Biochemist: A phenylalanine in one of the target's loops lies against our nanobody, close to the strands that form the rest of the site. The target is a DUF7024 domain-containing protein from Pseudomonas syringae, possibly just one domain of it.

Target sequence: MIKASGLSHPESWGAWSDRGDIVFRFAKPLPSKFQLVLTAKAFGPNVDKPFEVLVGHRSYPVKLTADNASYTLDIVNVDSADVLTIKVPLPTSPKQLGMSKDDRTLGIGLDQLEIRKVE

Starting nanobody: DVQLVESGGGLVQPGGSLRLSCAASGRSVRDLLMGWFRQAPGKAREFVVAIIWGIIFSDAVSLEGRFTISRDNAKNTVYLQINSLRPEDTAVYYCASDRDGIDDTGFEEEDYAYWGQGTLVTVSS

Computed backbone of the complex, before any changes:
């Protein structure tokens, strides 16, 4: 069973990260080699800061804009890891920014995650 | 139980496009692992693409980005959009599902409990 943590409630477009990193745990190891297509947007001070996608011992940086867009990372899963982590550089709430009462510390708005097996 | 009915197959010219449909009943596609497989004449059935929630599983090598899965929860239907069709895409296309989130990544036939009857796509050479 796939399990996810670090996501807020789903909205029509996807979900915001909340309080830190997003962690996906899969029931089986991720493919030994795959492209990750991340469709997402960055919140606030996270714009143009490096997010890190972690699979096993390897980390893959990606910078997001404020607009929802797709980014492709070429991942090699030598460790047969079953966890994919998106590390949020600067979890920040709309409340901290004076934008609203929303006190979730956001970072990435995740629309879609595609695991595109290579082999 | 889940029942799946594929439609939209037919004869198309190379370079064309098709959209296949998989109408599901018994359960909401919102909560199911939904996948597409295909079987070309004389070949083993192979994985094409799958979706569960906001996660898509696909094959970058054999598909070359020409196959797109999408979902319409209101119609309880999953679609396969096939672009830039080639004679090698000639196959029976099957829709498949599992009744609860996946026990694995959804790339393998054994990940799926329910199967449709298939719809034939023929790409004339």
């Amino acid at each position: 069973m796939i399990k996810a943590s670090g996501l807020s409630h789903p909205e029509s477009w996807g979900a915001w990260s909340d309080r830190g990193d997003i962690v996906f745990r899969f029931a089986k190891p991720l493919p030994s080699k795959f492209q990750l297509v991340l469709t997402a947007k960055a919140f606030g001070p996270n714009v143009d800061k490096p997010f890190e996608v972690l699979v096993g011992h390897r980390s893959y940086p990606v910078k997001l804009t404020a607009d929802n867009a797709s980014y492709t990372l070429d991942i090699v899963n030598v460790d047969s890891a079953d966890v994919l982590t998106i590390k949020v550089p600067l979890p920040t709430s709309p409340k901290q920014l004076g934008m609203s009462k929303d006190d979730r510390t956001l970072g990435i708005g995740l629309d879609q995650l595609e695991i595109r097996k290579v082999e | 139980d889940v029942q799946l009915v594929e439609s939209g197959g037919g004869l198309v010219q190379p370079g064309g496009s098709l959209r296949l449909s998989c109408a599901a009943s018994g359960r909401s596609v919102r909560d199911l692992l939904m996948g597409w497989f295909r079987q070309a004449p004389g070949k083993a059935r192979e994985f094409v693409v799958a979706i569960i929630w906001g996660i898509i599983f696909s094959d970058a090598v054999s598909l070359e980005g020409r196959f797109t899965i999408s979902r319409d929860n209101a119609k309880n239907t999953v679609y396969l959009q096939i672009n830039s069709l080639r004679p090698e895409d000639t196959a029976v296309y099957y829709c498949a599902s599992d009744r609860d989130g996946i026990d694995d990544t959804g790339f393998e036939e054994e990940d799926y409990a329910y199967w449709g009857q298939g719809t034939l796509v023929t790409v004339s050479s």

How do they meet?

Structural biologist: The structures and binding effects are all predictions from modelled interfaces, with nothing measured. Numbering runs sequentially along each chain, without an antibody scheme. The binder's CDR2 and adjoining framework pair backbone to backbone with the target's L113, I115 and K117. Binder F57 rests on that phenylalanine, F26, while CDR3 reaches the target's M1, K28 and P31. Each step is compared with the baseline, the best design so far.

Biochemist: Does D104N, in the binder's CDR3, improve affinity?

Structural biologist: No, predicted affinity is steady. Aspartate forms a salt bridge with the target's K28, and neutral asparagine gives that up while still leaning on the lysine. The charge pair seems to add little, and the baseline stays.

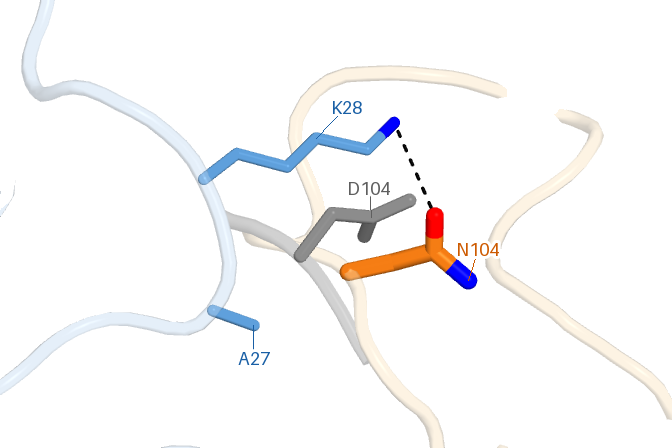
D104N beside target A27 and K28, with the old side chain gray, the new one orange and target residues blue. Here and below, any dashes link polar atoms that lie close in one sampled model; the text goes by what most predictions agree on, which may be fewer bonds.

Biochemist: Does F107Y, also in CDR3, make it a weaker binder?

Structural biologist: No, modelled binding is unchanged. Either ring sits against the target's P31 and K117. The tyrosine hydroxyl adds a hydrogen bond to the backbone of target I115, but brings no clear gain, so we keep phenylalanine.

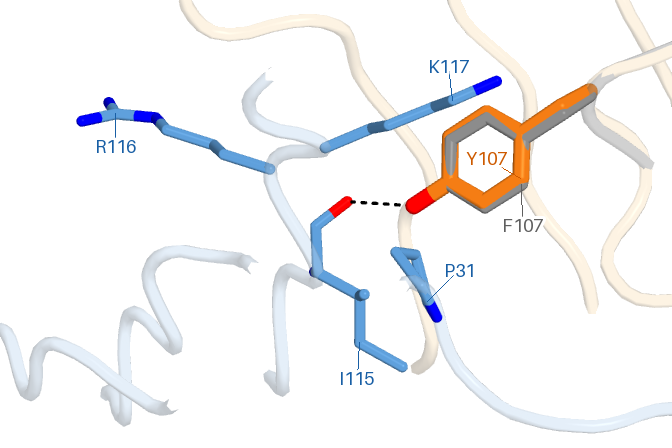
F107Y with target P31, I115, R116 and K117.

Biochemist: Does I55M/D59W/D104Y help or hurt?

Structural biologist: It hurts badly in the prediction, leaving no reliable binding arrangement. Originally, binder I55 touches target F24, D59 grazes target R116 and K117, and D104 pairs with target K28. Fitting large aromatics in place of the aspartates may be difficult, as may replacing isoleucine with flexible methionine, but I can't separate those effects.

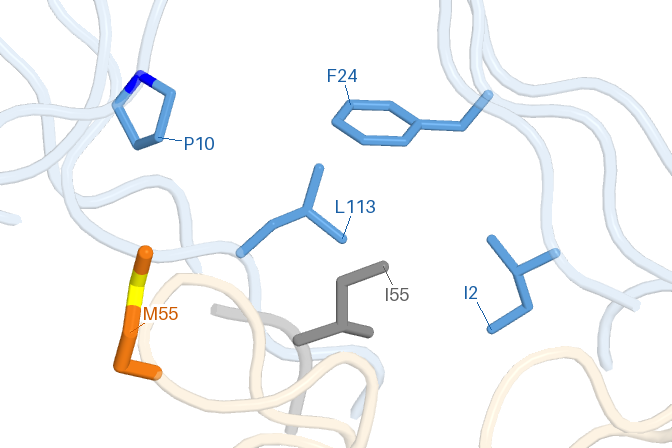
I55M laid onto the earlier design's pose, near target I2, P10, F24 and L113.

Biochemist: Does affinity rise with I55S/F107Y/E108T?

Structural biologist: No, predicted affinity drops sharply, and again the model can't place the binder with confidence. F107Y was tolerated alone, and binder E108 only brushes target K117. That makes I55S my suspect, since a small polar serine is a poor substitute against the target's F24 ring, though it isn't tested alone.

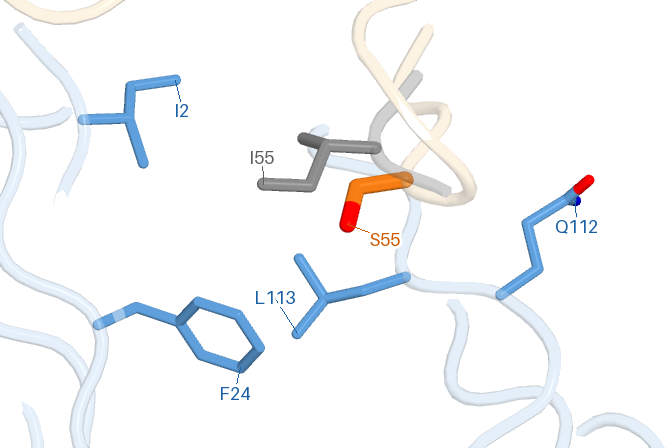
I55S laid onto the earlier design's pose, near target I2, F24, Q112 and L113.

Biochemist: Does D103I weaken binding?

Structural biologist: No, computed binding is about the same. This CDR3 aspartate skims the target's M1, A27 and K28, and isoleucine merely skims K28. Binder F57 also loses touch with target I2. The added hydrophobic surface apparently finds little to cover, and the baseline holds.

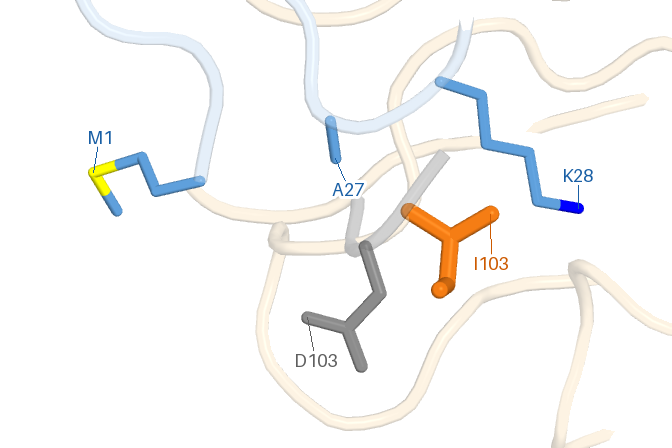
D103I with target M1, A27 and K28.

Biochemist: Is I56L/D104G/E108I a help or a hindrance?

Structural biologist: Neither, by prediction. In CDR2, leucine keeps isoleucine's contacts with target Q112 and E114 and its backbone bonds to L113 and I115. Glycine at binder 104 forfeits the salt bridge, and isoleucine at 108 trades a glancing contact with target K117 for one with K28. The strand pairing survives, which may explain the tolerance. None is retained.

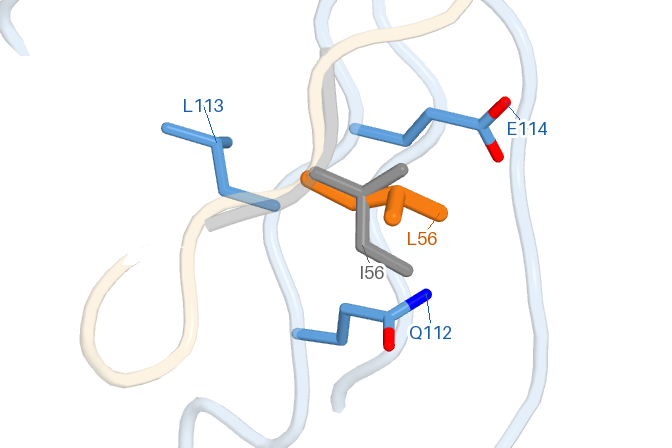
I56L with target Q112, L113 and E114.

Biochemist: Does F57D, in CDR2, improve affinity?

Structural biologist: No, predicted affinity falls steeply, and no dependable pose emerges. The phenylalanine nestles against the target's I2, F26 and I115. Aspartate removes that ring and puts a charge among nonpolar groups, where shedding water is likely to be costly.

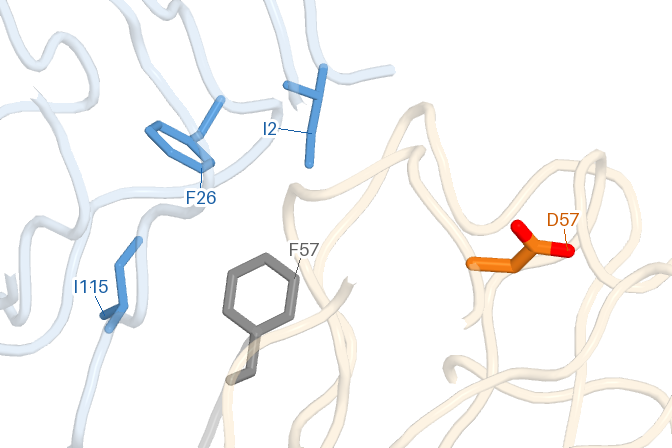
F57D laid onto the earlier design's pose, near target I2, F26 and I115.

Biochemist: Is the binder weaker with I52F?

Structural biologist: No, its modelled binding is level. The larger CDR2 side chain makes firmer contact with target I2, but binder W53 loses its own contact there. Binder G54 swaps its backbone bond with target L113 for one to Q112, and binder I55 gains target I115. It looks like an even exchange, and the baseline stands.

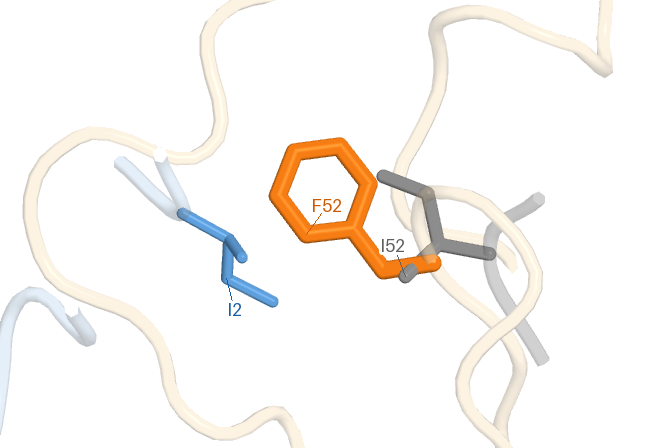
I52F beside target I2.

Biochemist: Does S58T/D103L/F107Y help or hurt?

Structural biologist: It helps in the prediction, and this becomes the baseline. Threonine keeps serine's hydrogen bond to target E114 and the backbone pairing with I115 and K117, while adding packing against E114. Leucine at binder 103, where aspartate hardly engaged, settles against target I2, R25 and F26 and bonds backbone to backbone with A27. Tyrosine again reaches the target's I115 backbone. Meanwhile, binder F57 lets go of target I2, and binder T105 eases off K28.

Biochemist: Which substitution deserves the credit?

Structural biologist: I can't assign it. F107Y was neutral alone, and leucine's new contacts are suggestive, but the substitutions may work together.

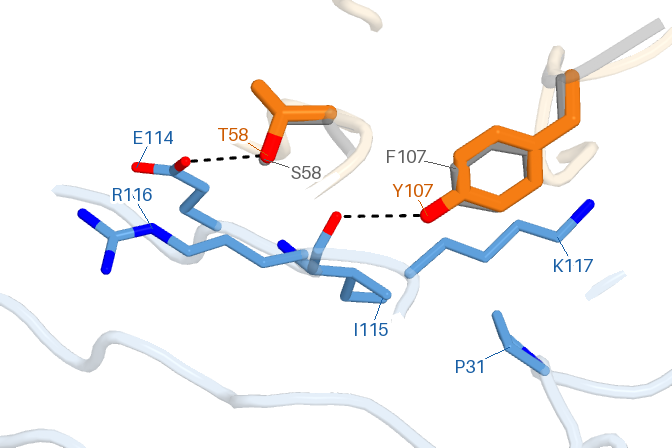
S58T and F107Y with target P31, E114, I115, R116 and K117.

Biochemist: On this baseline, does D104N improve affinity?

Structural biologist: Yes, predicted affinity improves, and we carry it forward. Here the aspartate touches target K28 without a salt bridge, so there is none to sacrifice. Asparagine contacts both A27 and K28, although binder I55 loses contact with target F26. A neutral amide may sit more comfortably than an unpaired charge, which would explain why the same substitution did nothing earlier.

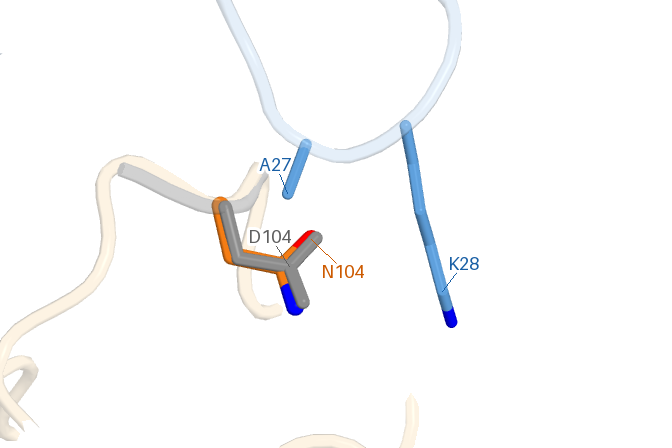
D104N with target A27 and K28.

Biochemist: Does D31Q/T105D/Y107A make it a weaker binder?

Structural biologist: Yes, much weaker in the model. Binder position 31, in CDR1, has no lasting contact either way. Aspartate at 105 gains a salt bridge to target K28, where threonine only grazed the loop. But alanine at 107 abandons target P31, K117 and the I115 backbone, and binder T58 packs less against E114. I suspect the missing ring outweighs the new charge pair.

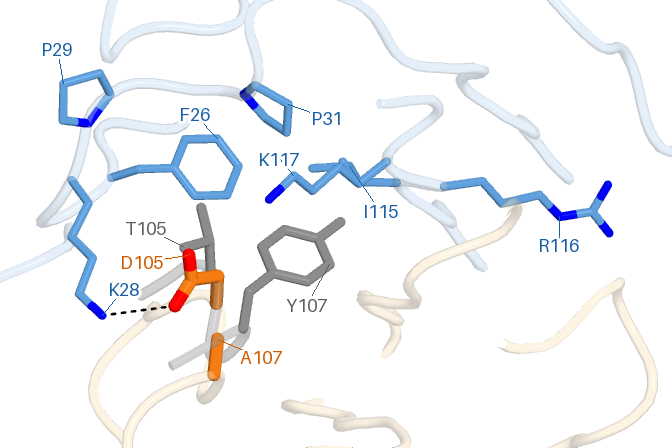
Y107A and T105D with target F26, K28, P29, P31, I115, R116 and K117.

Biochemist: What about G101V in CDR3, help or hurt?

Structural biologist: It hurts greatly, as computed. Glycine has no stable target contact, whereas valine gains a backbone bond with target M1, and binder N104 slips off target A27. Those contacts don't explain so large a loss. Perhaps the loop needs a backbone shape that glycine adopts easily and branched valine resists.

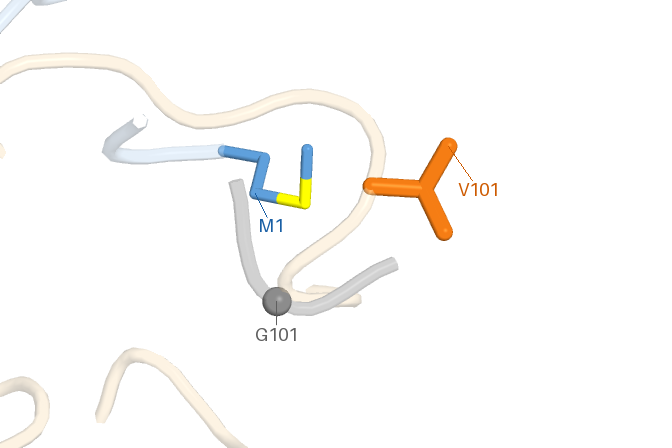
G101V near target M1, with the old binder laid onto the new pose.

Biochemist: Does I56V/F57Y/T58R raise affinity?

Structural biologist: No, predicted affinity is far lower. Binder V56 and Y57 keep their predecessors' contacts, and the strand pairing persists. Arginine replaces threonine's hydrogen bond to target E114 with a salt bridge, but also comes close to the positively charged target R116. Binder I55, A60 and Y107 even gain contacts. Charge repulsion could be responsible, as could a tyrosine hydroxyl in the nonpolar patch, and this step can't distinguish them.

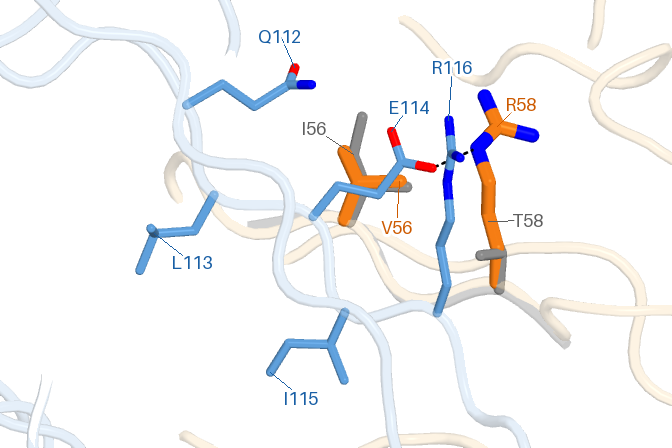
T58R and I56V with target Q112, L113, E114, I115 and R116.

Biochemist: Does N104E weaken the binder?

Structural biologist: Yes, it is predicted to be weaker. Asparagine fits against target A27 and K28, while glutamate only brushes F26 and A27 and forms no salt bridge with the lysine. Binder I55 regains target F26, without rescuing the result. As with aspartate, an unpaired negative charge seems less suitable here than the amide.

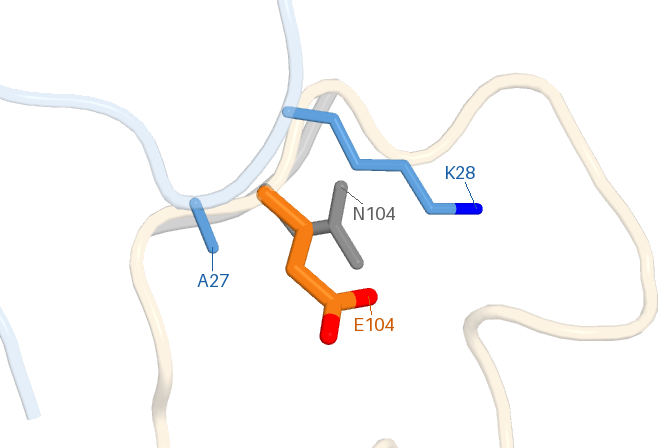
N104E with target A27 and K28.

Biochemist: Does D31Y/F57I/L103F help or hurt?

Structural biologist: It hurts, according to the model. Binder 31 still makes no sustained contact. Isoleucine at 57 keeps target I115 but loses F26. Phenylalanine at 103 adds target K3 and R25 to the F24 and F26 that leucine now touches. Binder I55 and T105 gain contacts, but N104 leaves target A27, and G54's backbone bond shifts from target L113 to Q112. The broader coverage may not repay losing the ring at 57, though no substitution is isolated.

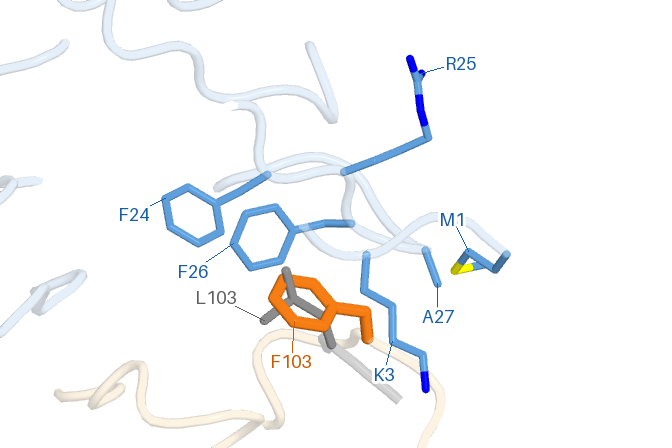
L103F with target M1, K3, F24, R25, F26 and A27.

Biochemist: With the present CDR3, does F57D improve affinity?

Structural biologist: No, predicted affinity collapses, with no trustworthy pose. Binder F57 is covering target F26 and I115, and aspartate is a poor partner for either. The changes retained so far evidently can't compensate.

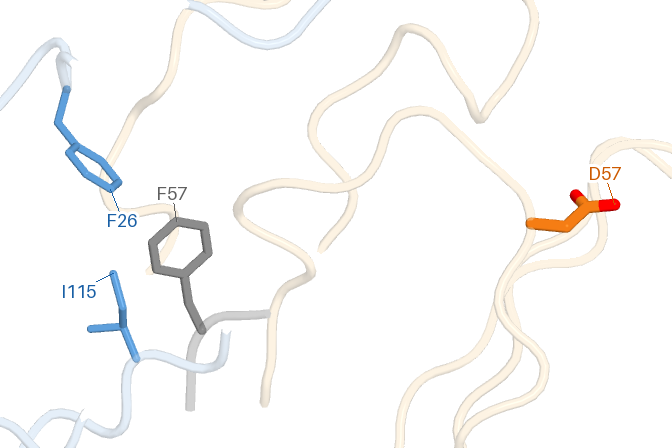
F57D laid onto the earlier design's pose, near target F26 and I115.

Biochemist: Does G54I, in CDR2, make it a weaker binder?

Structural biologist: No, a stronger one by prediction, and it becomes the baseline. Glycine offers only its backbone bond to target L113. Isoleucine preserves that and adds a side chain against target L110. Binder D31 and I52 also engage target K3, and W53 bonds to the target's M1 backbone. Isoleucine favors strand geometry, so it may steady the pairing while covering nonpolar surface.

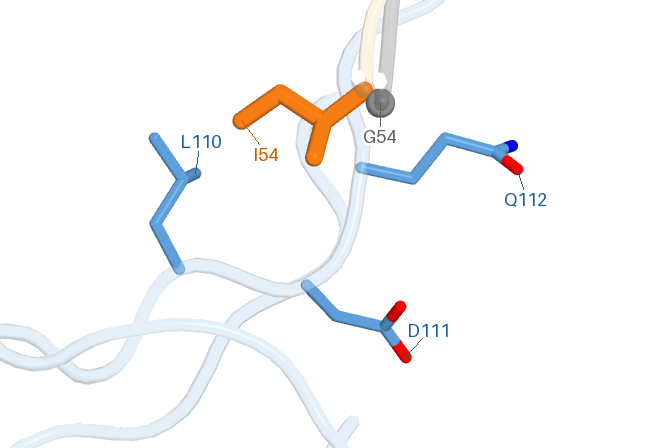
G54I with target L110, D111 and Q112.

Biochemist: Does T58Y help or hurt?

Structural biologist: Neither, as modelled. Tyrosine loses the hydrogen bond to target E114 but lies across E114 and R116, with the backbone pairing intact. Binder I56 loses its E114 contact. There seems to be room for a large neutral side chain, without a net benefit, so threonine stays.

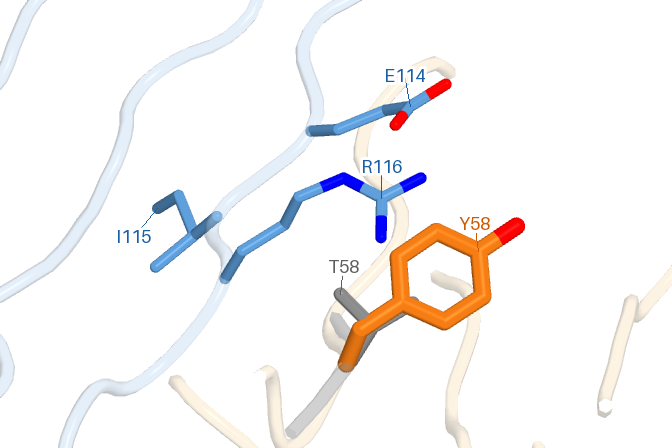
T58Y with target E114, I115 and R116.

Biochemist: Which design comes out best overall?

Structural biologist: The one carrying G54I/S58T/D103L/D104N/F107Y. It is predicted to bind far better than the start, with a confidently modelled interface.

Final sequence: DVQLVESGGGLVQPGGSLRLSCAASGRSVRDLLMGWFRQAPGKAREFVVAIIWIIIFTDAVSLEGRFTISRDNAKNTVYLQINSLRPEDTAVYYCASDRDGILNTGYEEEDYAYWGQGTLVTVSS

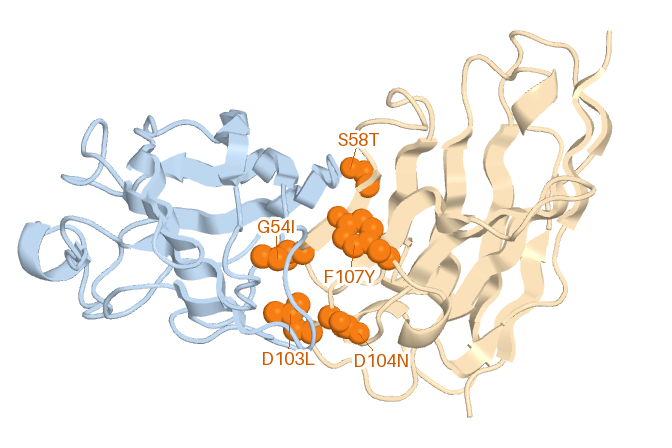
The final complex, with the target pale blue, the binder pale orange and side chains that differ from the start as orange spheres.

Biochemist: So what does this target want from a binder?

Structural biologist: The predictions favor a strand that pairs with the target's L113, I115 and K117, with hydrophobic side chains alongside. On the binder, that means isoleucine at 54 against target L110, isoleucine at 55 against F24 and F26, and phenylalanine at 57 against F26 and I115. Binder W53 covers the target's N-terminal stretch, though it is never varied. Position 56 appears to accept isoleucine or leucine, and 58 takes neutral threonine or tyrosine beside target E114.

In CDR3, they favor glycine at 101, leucine at 103 against target F24 and F26, asparagine at 104 against A27 and K28, and an aromatic ring at 107 between P31 and K117. The preferences at 55, 58, 103 and 107 rest partly on combined substitutions, so they are less certain.

They argue against aspartate at binder 57, valine at 101 and glutamate at 104, and more tentatively against serine at 55, alanine at 107 or a positive charge near target R116. The final model does pair binder D111 with target K28, but both variants whose substituted side chains add a salt bridge fare much worse, so the predictions favor preserving backbone pairing and nonpolar fit ahead of adding charges.